Engineer: The surface this antibody Fv covers is mostly helical, with an adjoining loop region, and it carries many acidic side chains among a few lysines and hydrophobic patches. It belongs to a DUF3870 domain-containing protein from Bacillota.

The target sequence: MIDNIADEIIVTGYAKLPSNITARKLYEVIAVALLVKTQTGEIIEADCTLSTNLAKKFTNDMLKGKCLSDIDDIEYTIDTAYFGSAKKAIKTAVQNCKKRFDSLMDDED

The starting Fv: VH: QVQLVQSGAEVKKPGSSVKVSCKASGGTIKRYYISWVRQAPGQGLEYLGWIMARYNTQKYNEKFKGRVTITADKSTSTAYMELSSLRSEDTAVYYCARTVDSSDYSDDDSMYWGQGTMVTVSS VL: DVVMTQSPLSLPVTLGQPASISCRSSQSLLHSDGDNLLYWFQQRPGQSPRRLIYKGSNRDSGVPDRFSGSGSGTDFTLKISRVEAEDVGVYYCMQSIRGLGTFGQGTKLEIK

Predicted starting complex, target first:
């Protein structure tokens, strides 16, 4: 219920990176956490489970100030700014954050 | 069946403002984008901007930033586009359209258009 | 700024013959997920626009299968396999790669 939701909330989204080890699948799970204004979908702060402080800071810098209602802009930013092996996983994780956010807001109809 | 019904034609003087309405009947605007597109006589289509009504967030074509304001009233399922400081080149038919998000919703579904509103700017 | 360029701008066609409309983008419209954020619209005389094709090649509901979209990246084509009288109108491509649409100039299809 929107009436029971804080003005700012955290939504999380996960994505997997499958391993090339054929005898046994090993993968890394990447999580993205977004602090979002509930009334607008604006991302106040973003974090991720990538291993370096630089990657975490850059993820925040890419996403801060963007709105989940403008997902195309967010995906374009990731596509053009992040050239690491985790690009698709970050995009998927952000899409899952948006799905979770939209689901929380959807039941006010 | 969703139907978008726009307000009637308007004749305006240069320097004034116009506000066009777009009412969705048989549906809602709450989880949708309402886009505004215009077409000058004999010319092509030009995107003005959109609103996502639930979040009251807008995106505007930079050409019109500062002159265009898009708003919505979720309780009446009506979106509005206001264009200020009108010029003769703003003479056009103004359309609204309801669309879904391009993200991974399973159905990139039907796009509904209003009938258009002619705005004529003349001295 | 993404610029969309259509050719031809005027396309006279004999009934029953194929038609082809080209759309070129100044930037790639291809997402890393494989979707092209490119759309085709038809506007019949005196009517509101109608979307024909979404994401490069997918027909909207109710669009006849004589319409097809193809291409990727920066070069896209709308084809009509057999032009009918009802196909008269102006055709627009539009990109949405940055969340706001940009239309091409339009291609006026006429029966000669």
């Amino acid at each position: 219920m929107i009436d029971n939701i804080a003005d700012e909330i955290i939504v999380t989204g996960y994505a997997k990176l499958p391993s090339n080890i054929t005898a046994r699948k090993l993968y890394e799970v990447i999580a993205v956490a977004l602090l979002v204004k509930t009334q607008t979908g604006e991302i106040i702060e973003a974090d991720c489970t990538l291993s370096t402080n630089l990657a975490k800071k850059f993820t925040n810098d890419m996403l801060k100030g963007k709105c989940l209602s403008d997902i195309d802009d967010i995906e374009y930013t990731i596509d053009t700014a992040y050239f690491g092996s985790a690009k698709k996983a970050i995009k998927t994780a952000v899409q899952n954050c948006k799905k979770r956010f939209d689901s929380l807001m959807d039941d006010e109809d | 069946q969703v139907q978008l019904v726009q307000s009637g034609a308007e004749v305006k003087k240069p320097g004034s403002s116009v506000k066009v309405s777009c009412k969705a009947s048989g549906g809602t605007i709450k989880r949708y984008y309402i886009s505004w597109v215009r077409q000058a006589p004999g010319q092509g289509l030009e995107y003005l901007g959109w609103i996502m009504a639930r979040y009251n967030t807008q995106k505007y074509n930079e050409k019109f930033k500062g002159r265009v304001t898009i708003t919505a009233d979720k309780s009446t399922s009506t979106a509005y586009m206001e264009l200020s400081s009108l010029r003769s080149e703003d003479t056009a038919v103004y359309y609204c359209a309801r669309t879904v998000d391009s993200s991974d919703y399973s159905d990139d579904d039907s796009m509904y258009w209003g009938q258009g509103t002619m705005v004529t700017v003349s001295s | 700024d993404v610029v969309m360029t259509q050719s031809p701008l005027s396309l006279p066609v004999t009934l029953g013959q194929p038609a082809s409309i080209s759309c070129r983008s100044s930037q790639s419209l291809l997402h890393s997920d494989g979707d092209n954020l490119l759309y085709w619209f038809q506007q019949r005389p005196g009517q509101s626009p109608r979307r024909l094709i979404y994401k490069g090649s997918n027909r909207d509901s109710g669009v006849p299968d004589r319409f097809s979209g193809s291409g990727s990246g920066t070069d896209f084509t709308l084809k009509i396999s057999r032009v009918e009288a009802e196909d008269v109108g102006v055709y627009y491509c539009m990109q949405s790669i940055r969340g706001l649409g940009t239309f091409g100039q339009g291609t006026k299809l006429e029966i000669k």

Analyst: All the structures and outcomes here are computed, and none is measured. Binder residues carry a VH or VL label, and the rest are the target's. Numbering runs sequentially along each chain.

Engineer: Can I order VH Met52 to Tyr without worrying about losing binding?

Analyst: Yes, predicted binding improves greatly, making this the current lead. Methionine only rests against Ser69. Tyrosine keeps that contact and adds hydrogen bonds to Lys98 and Asp102, so its hydroxyl probably supplies a partner those charged groups lacked.

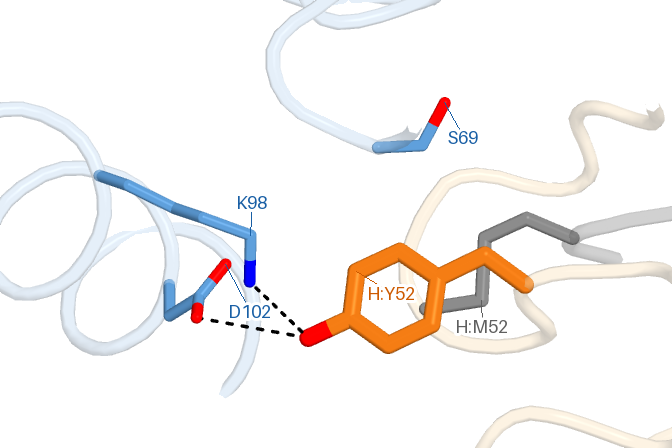
VH Met52 to Tyr beside target Ser69, Lys98 and Asp102, with the old side chain gray, the new one orange and the target's residues blue. Each close-up shows one of several predicted models, with close polar atoms joined by dashes; the text counts only contacts that most of the models share.

Engineer: Good or bad for binding: VH Trp50 to Asn, VH Tyr55 to Glu and VL Ile97 to His?

Analyst: Very bad, by prediction. In the lead, VH Trp50 covers Ser69 and Asp70, VH Tyr55 nestles among residues including Leu68, Phe101 and Asp102, and VL Ile97 meets Tyr76. The variant cannot be placed reliably. Lost hydrophobic packing is a plausible cause, though no single mutation can be blamed.

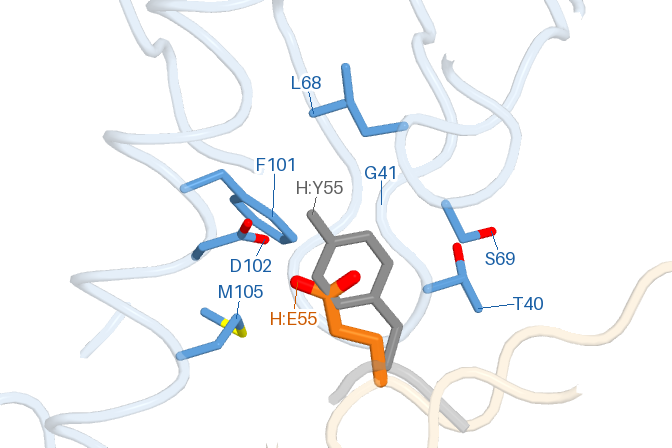
VH Tyr55 to Glu, overlaid on the earlier pose, with target Thr40, Gly41, Leu68, Ser69, Phe101, Asp102 and Met105.

Engineer: Does VH Arg31 to Asn compromise recognition of the target?

Analyst: Yes, predicted recognition suffers severely. Arginine lies against Asp106, whereas the asparagine variant has no dependable binding geometry. That acidic patch seems to want a long, positive side chain.

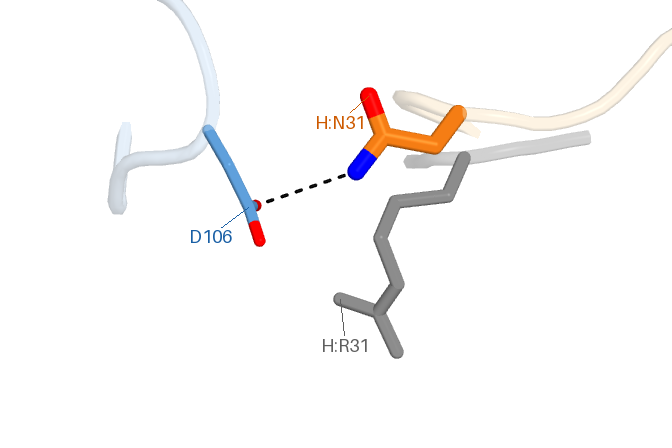
VH Arg31 to Asn beside target Asp106.

Engineer: Can I safely order VL Arg98 to Tyr?

Analyst: No, binding is expected to drop. Either side chain touches Tyr76 and hydrogen-bonds to it, so the local contacts don't explain the result. Elsewhere, a backbone hydrogen bond from VL Ser32 to Asp79 disappears, which may contribute.

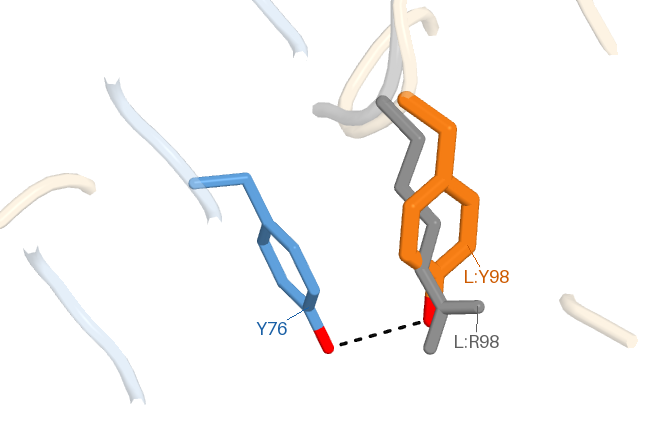
VL Arg98 to Tyr beside target Tyr76.

Engineer: Good or bad: VH Tyr33 to Trp, VL Ser32 to Phe and VL Asp33 to Ser?

Analyst: Very bad for predicted binding. In the lead, VH Tyr33 hydrogen-bonds to the Ser69 backbone, VL Ser32 bonds to Asp79 and Lys91, and VL Asp33 touches Lys88. Bulkier rings may disrupt these polar contacts, but the new complex is too uncertain to tell.

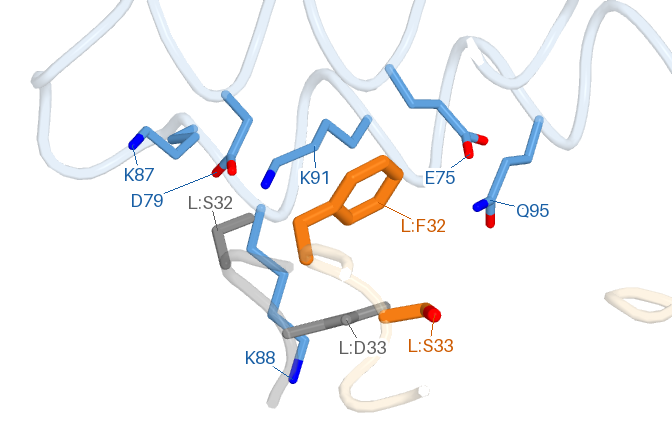
VL Ser32 to Phe and VL Asp33 to Ser, with target Glu75, Asp79, Lys87, Lys88, Lys91 and Gln95.

Engineer: Does VH Arg54 to Leu compromise recognition?

Analyst: No, modelled recognition improves, and this becomes the current lead. Arginine forms salt bridges with Asp102 and Asp106 but sits near the positive Lys98. Leucine fits against Asp102, Met105 and Asp106, while VH Lys30 and VH Arg31 take up salt bridges to Asp106. The gain may come from relieving repulsion while neighbors handle the charge pairing.

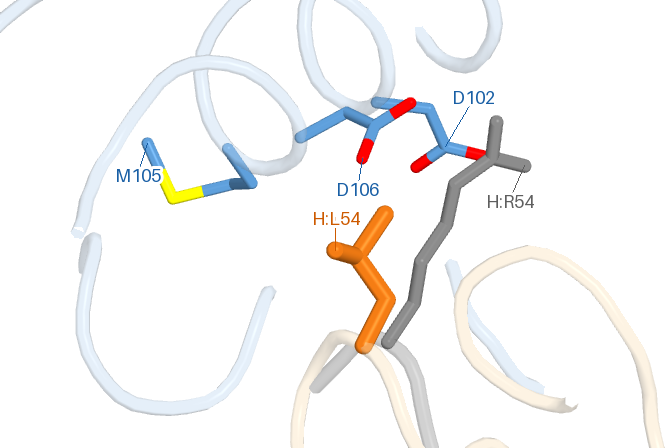
VH Arg54 to Leu beside target Asp102, Met105 and Asp106.

Engineer: Can I order VH Tyr55 to Val without losing binding?

Analyst: No, predicted binding falls. Tyrosine spans Thr40, Gly41, Leu68, Ser69 and Phe101 and hydrogen-bonds to Asp102. Valine reaches only Thr40, Phe101 and Met105, suggesting that hydrophobicity cannot replace the ring's reach and polar tip.

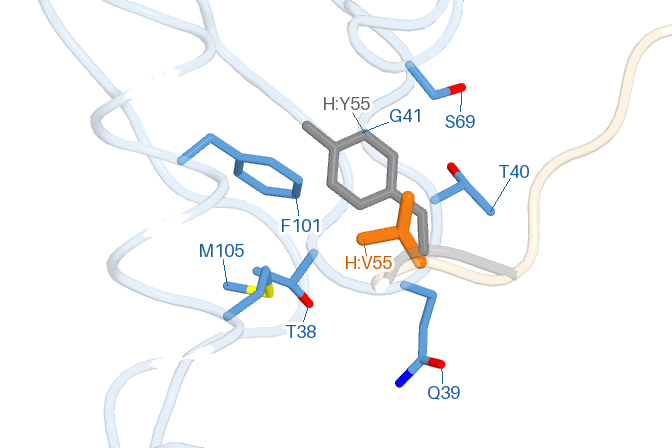
VH Tyr55 to Val among target residues including Thr40, Gly41, Ser69, Phe101 and Met105.

Engineer: Is VH Arg31 to His good or bad for binding?

Analyst: Bad, the prediction says. Histidine still touches Asp106, but a hydrogen bond replaces the salt bridge and the Asp102 contact goes. Like asparagine, it is shorter than arginine and largely neutral, which probably explains why both fall short.

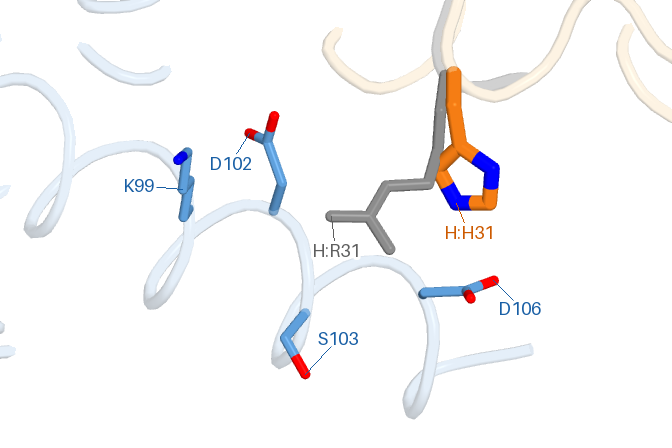
VH Arg31 to His with target Lys99, Asp102, Ser103 and Asp106.

Engineer: Does combining VH Asp101 to Gly, VL His31 to Asn and VL Leu37 to Phe compromise recognition?

Analyst: No, predicted recognition improves, and all three enter the current lead. Glycine gives up contact with Ile71 and a salt bridge to Lys98, but removes a negative charge near Asp72, which the new phenylalanine grazes. VL Asn31, like the histidine, only brushes Asp79 and Lys91. Reduced repulsion may help, but this round doesn't separate the contributions.

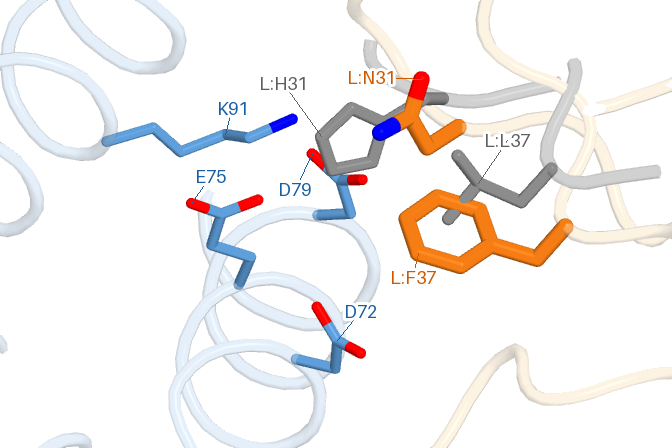
VL His31 to Asn and VL Leu37 to Phe, with target Asp72, Glu75, Asp79 and Lys91.

Engineer: Can I order VH Trp50 to Tyr without worry?

Analyst: Yes, binding is predicted to hold steady, though the lead keeps tryptophan. Tyrosine exchanges packing against Ser69 and Asp70 for hydrogen bonds to the Ser69 backbone and to Asp70, apparently an even trade.

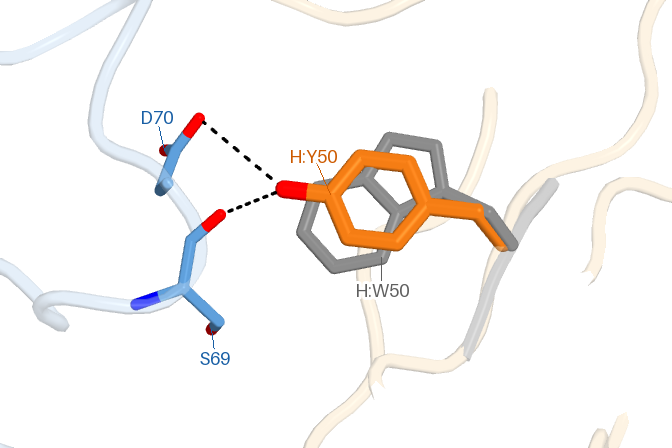
VH Trp50 to Tyr beside target Ser69 and Asp70.

Engineer: Good or bad: VH Lys59 to Ala, VL Gln27 to Trp and VL Ser32 to Glu?

Analyst: Very bad for computed binding. Alanine loses the salt bridge to Asp70, and tryptophan loses the hydrogen bond to Tyr76. Glutamate gains a salt bridge to Lys87 but gives up hydrogen bonds to Asp79 and Lys91. Any of these losses could matter.

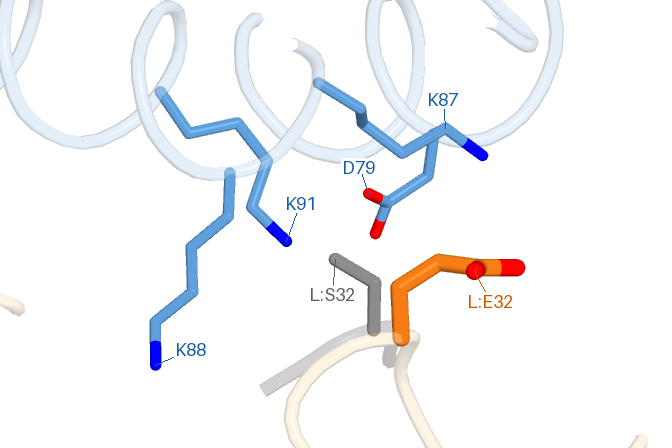
VL Ser32 to Glu with target Asp79, Lys87, Lys88 and Lys91.

Engineer: Do VH Tyr52 to Leu, VH Ser102 to Thr and VL Asp33 to Thr together compromise recognition?

Analyst: Yes, predicted recognition drops sharply. Leucine retains the Ser69 contact but cannot hydrogen-bond to Lys98 or Asp102. VH Thr102 preserves the bond to Asp72, while VL Thr33 trades a salt bridge with Lys91 for contact with Lys88. The first round makes the missing tyrosine a suspect, although it isn't isolated here.

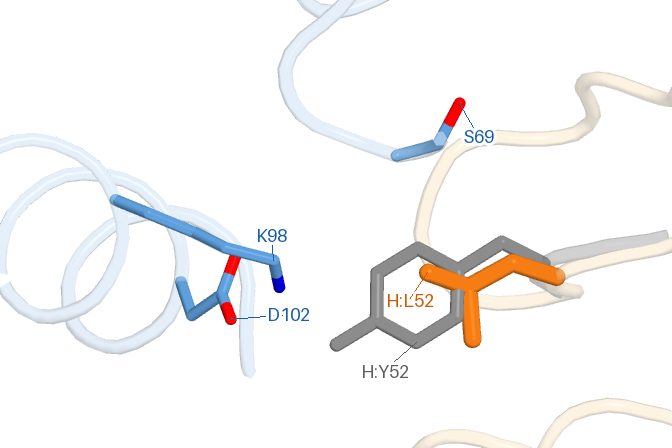
VH Tyr52 to Leu beside target Ser69, Lys98 and Asp102.

Engineer: Can I order VL Asn31 to Gln without losing binding?

Analyst: Yes, expected binding stays about level, and the lead is unchanged. The longer amide turns glancing contacts into packing against Asp79 and a hydrogen bond to Lys91. However, VL Gln27 loses its bond to Tyr76, perhaps cancelling the benefit.

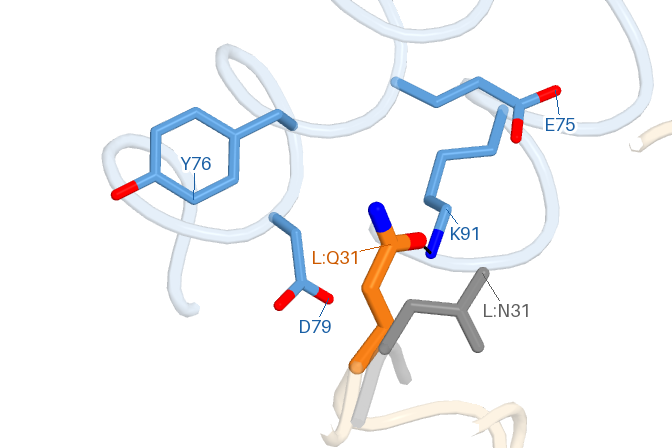
VL Asn31 to Gln with target Glu75, Tyr76, Asp79 and Lys91.

Engineer: Good or bad for binding: VH Met111 to Ile?

Analyst: Neither, by prediction, so methionine stays. Neither side chain makes lasting contact with the target from this CDR-H3 position, which probably explains the tolerance.

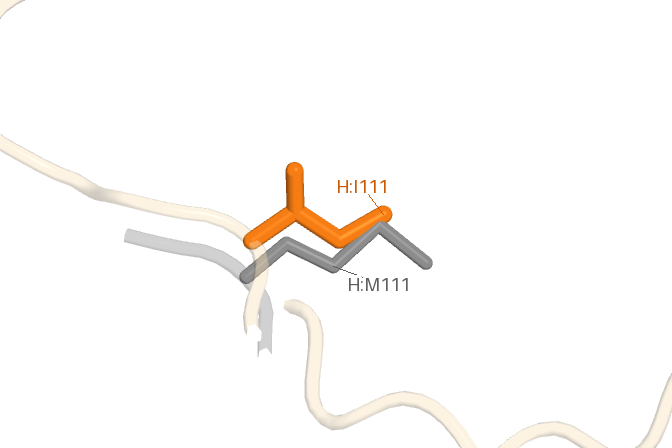
VH Met111 to Ile, with no target residue near enough to draw.

Engineer: Do VH Tyr52 to Phe, VH Leu54 to Val and VH Ser102 to Val compromise recognition?

Analyst: Yes, modelled recognition weakens. Phenylalanine keeps the ring's packing but lacks the hydroxyl that bonds to Lys98 and Asp102. VH Val54 reaches only Met105, and VH Val102 loses serine's bond to Asp72. Each loss may share in the decline.

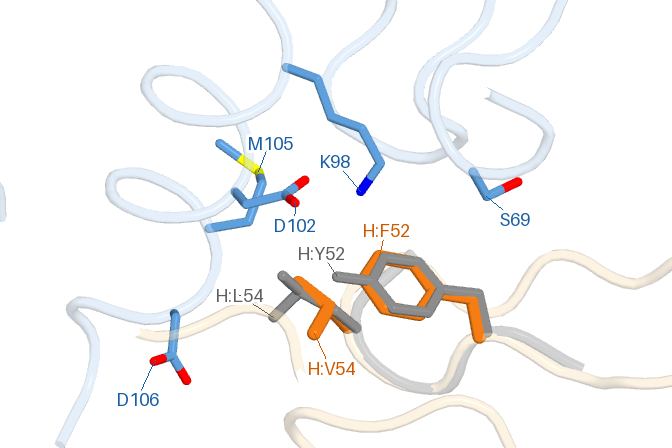
VH Tyr52 to Phe and VH Leu54 to Val, with target Ser69, Lys98, Asp102, Met105 and Asp106.

Engineer: Can I safely order VH Lys30 to Ser, VH Arg31 to Asn and VH Leu54 to Met together?

Analyst: No, binding is predicted to fall steeply. Methionine keeps leucine's contacts, but serine and asparagine disengage from the target, removing the salt bridges to Asp106. That agrees with the earlier results at VH position 31, without showing how much VH Lys30 matters alone.

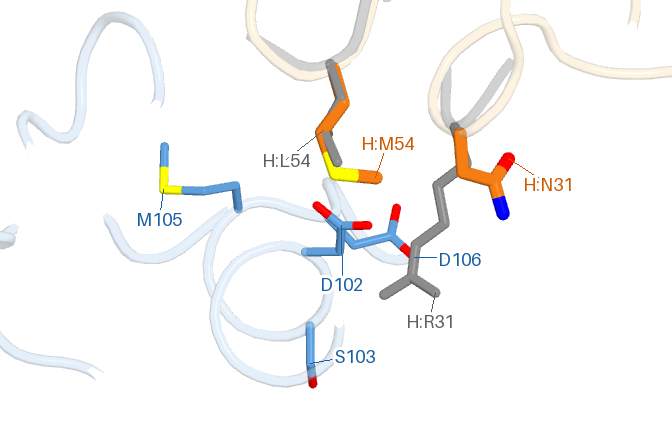
VH Leu54 to Met and VH Arg31 to Asn, with target Asp102, Ser103, Met105 and Asp106.

Engineer: Which design comes out best overall?

Analyst: The current lead, which carries VH Met52 to Tyr, VH Arg54 to Leu, VH Asp101 to Gly, VL His31 to Asn and VL Leu37 to Phe. Its predicted binding is far better than the start's, and its interface is modelled with confidence.

Its sequence: VH: QVQLVQSGAEVKKPGSSVKVSCKASGGTIKRYYISWVRQAPGQGLEYLGWIYALYNTQKYNEKFKGRVTITADKSTSTAYMELSSLRSEDTAVYYCARTVGSSDYSDDDSMYWGQGTMVTVSS VL: DVVMTQSPLSLPVTLGQPASISCRSSQSLLNSDGDNFLYWFQQRPGQSPRRLIYKGSNRDSGVPDRFSGSGSGTDFTLKISRVEAEDVGVYYCMQSIRGLGTFGQGTKLEIK

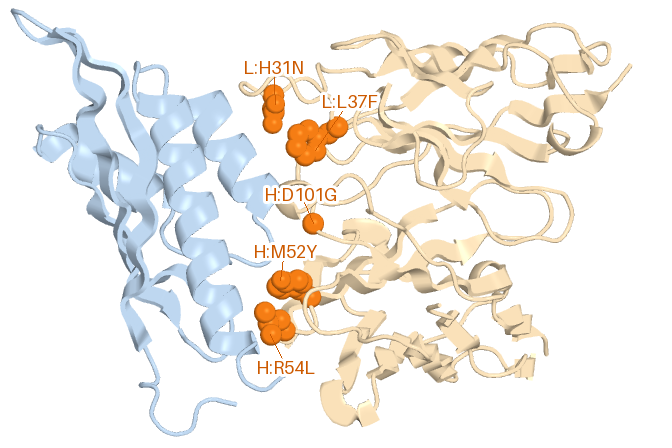
The whole final complex, with the target pale blue, the binder pale orange and side chains that differ from the start as orange spheres.

Engineer: So what does this target want from a binder?

Analyst: The predictions favor tyrosines at VH 52 and VH 55, combining packing around Ser69 with hydrogen bonds to the helix bearing Asp102. They favor leucine over arginine at VH 54, and arginine at VH 31 facing Asp106, alongside VH Lys30. VH 50 accepts tryptophan or tyrosine, while VL 98 does better with arginine than tyrosine against Tyr76.

Less directly, the combined mutations support keeping the polar contacts of VH Lys59, VH Ser102, VL Ser32 and VL Asp33. The predictions argue against shrinking the key tyrosines or putting a shorter, neutral residue at VH 31, and probably against placing like charges beside the target's Lys98 or Asp72.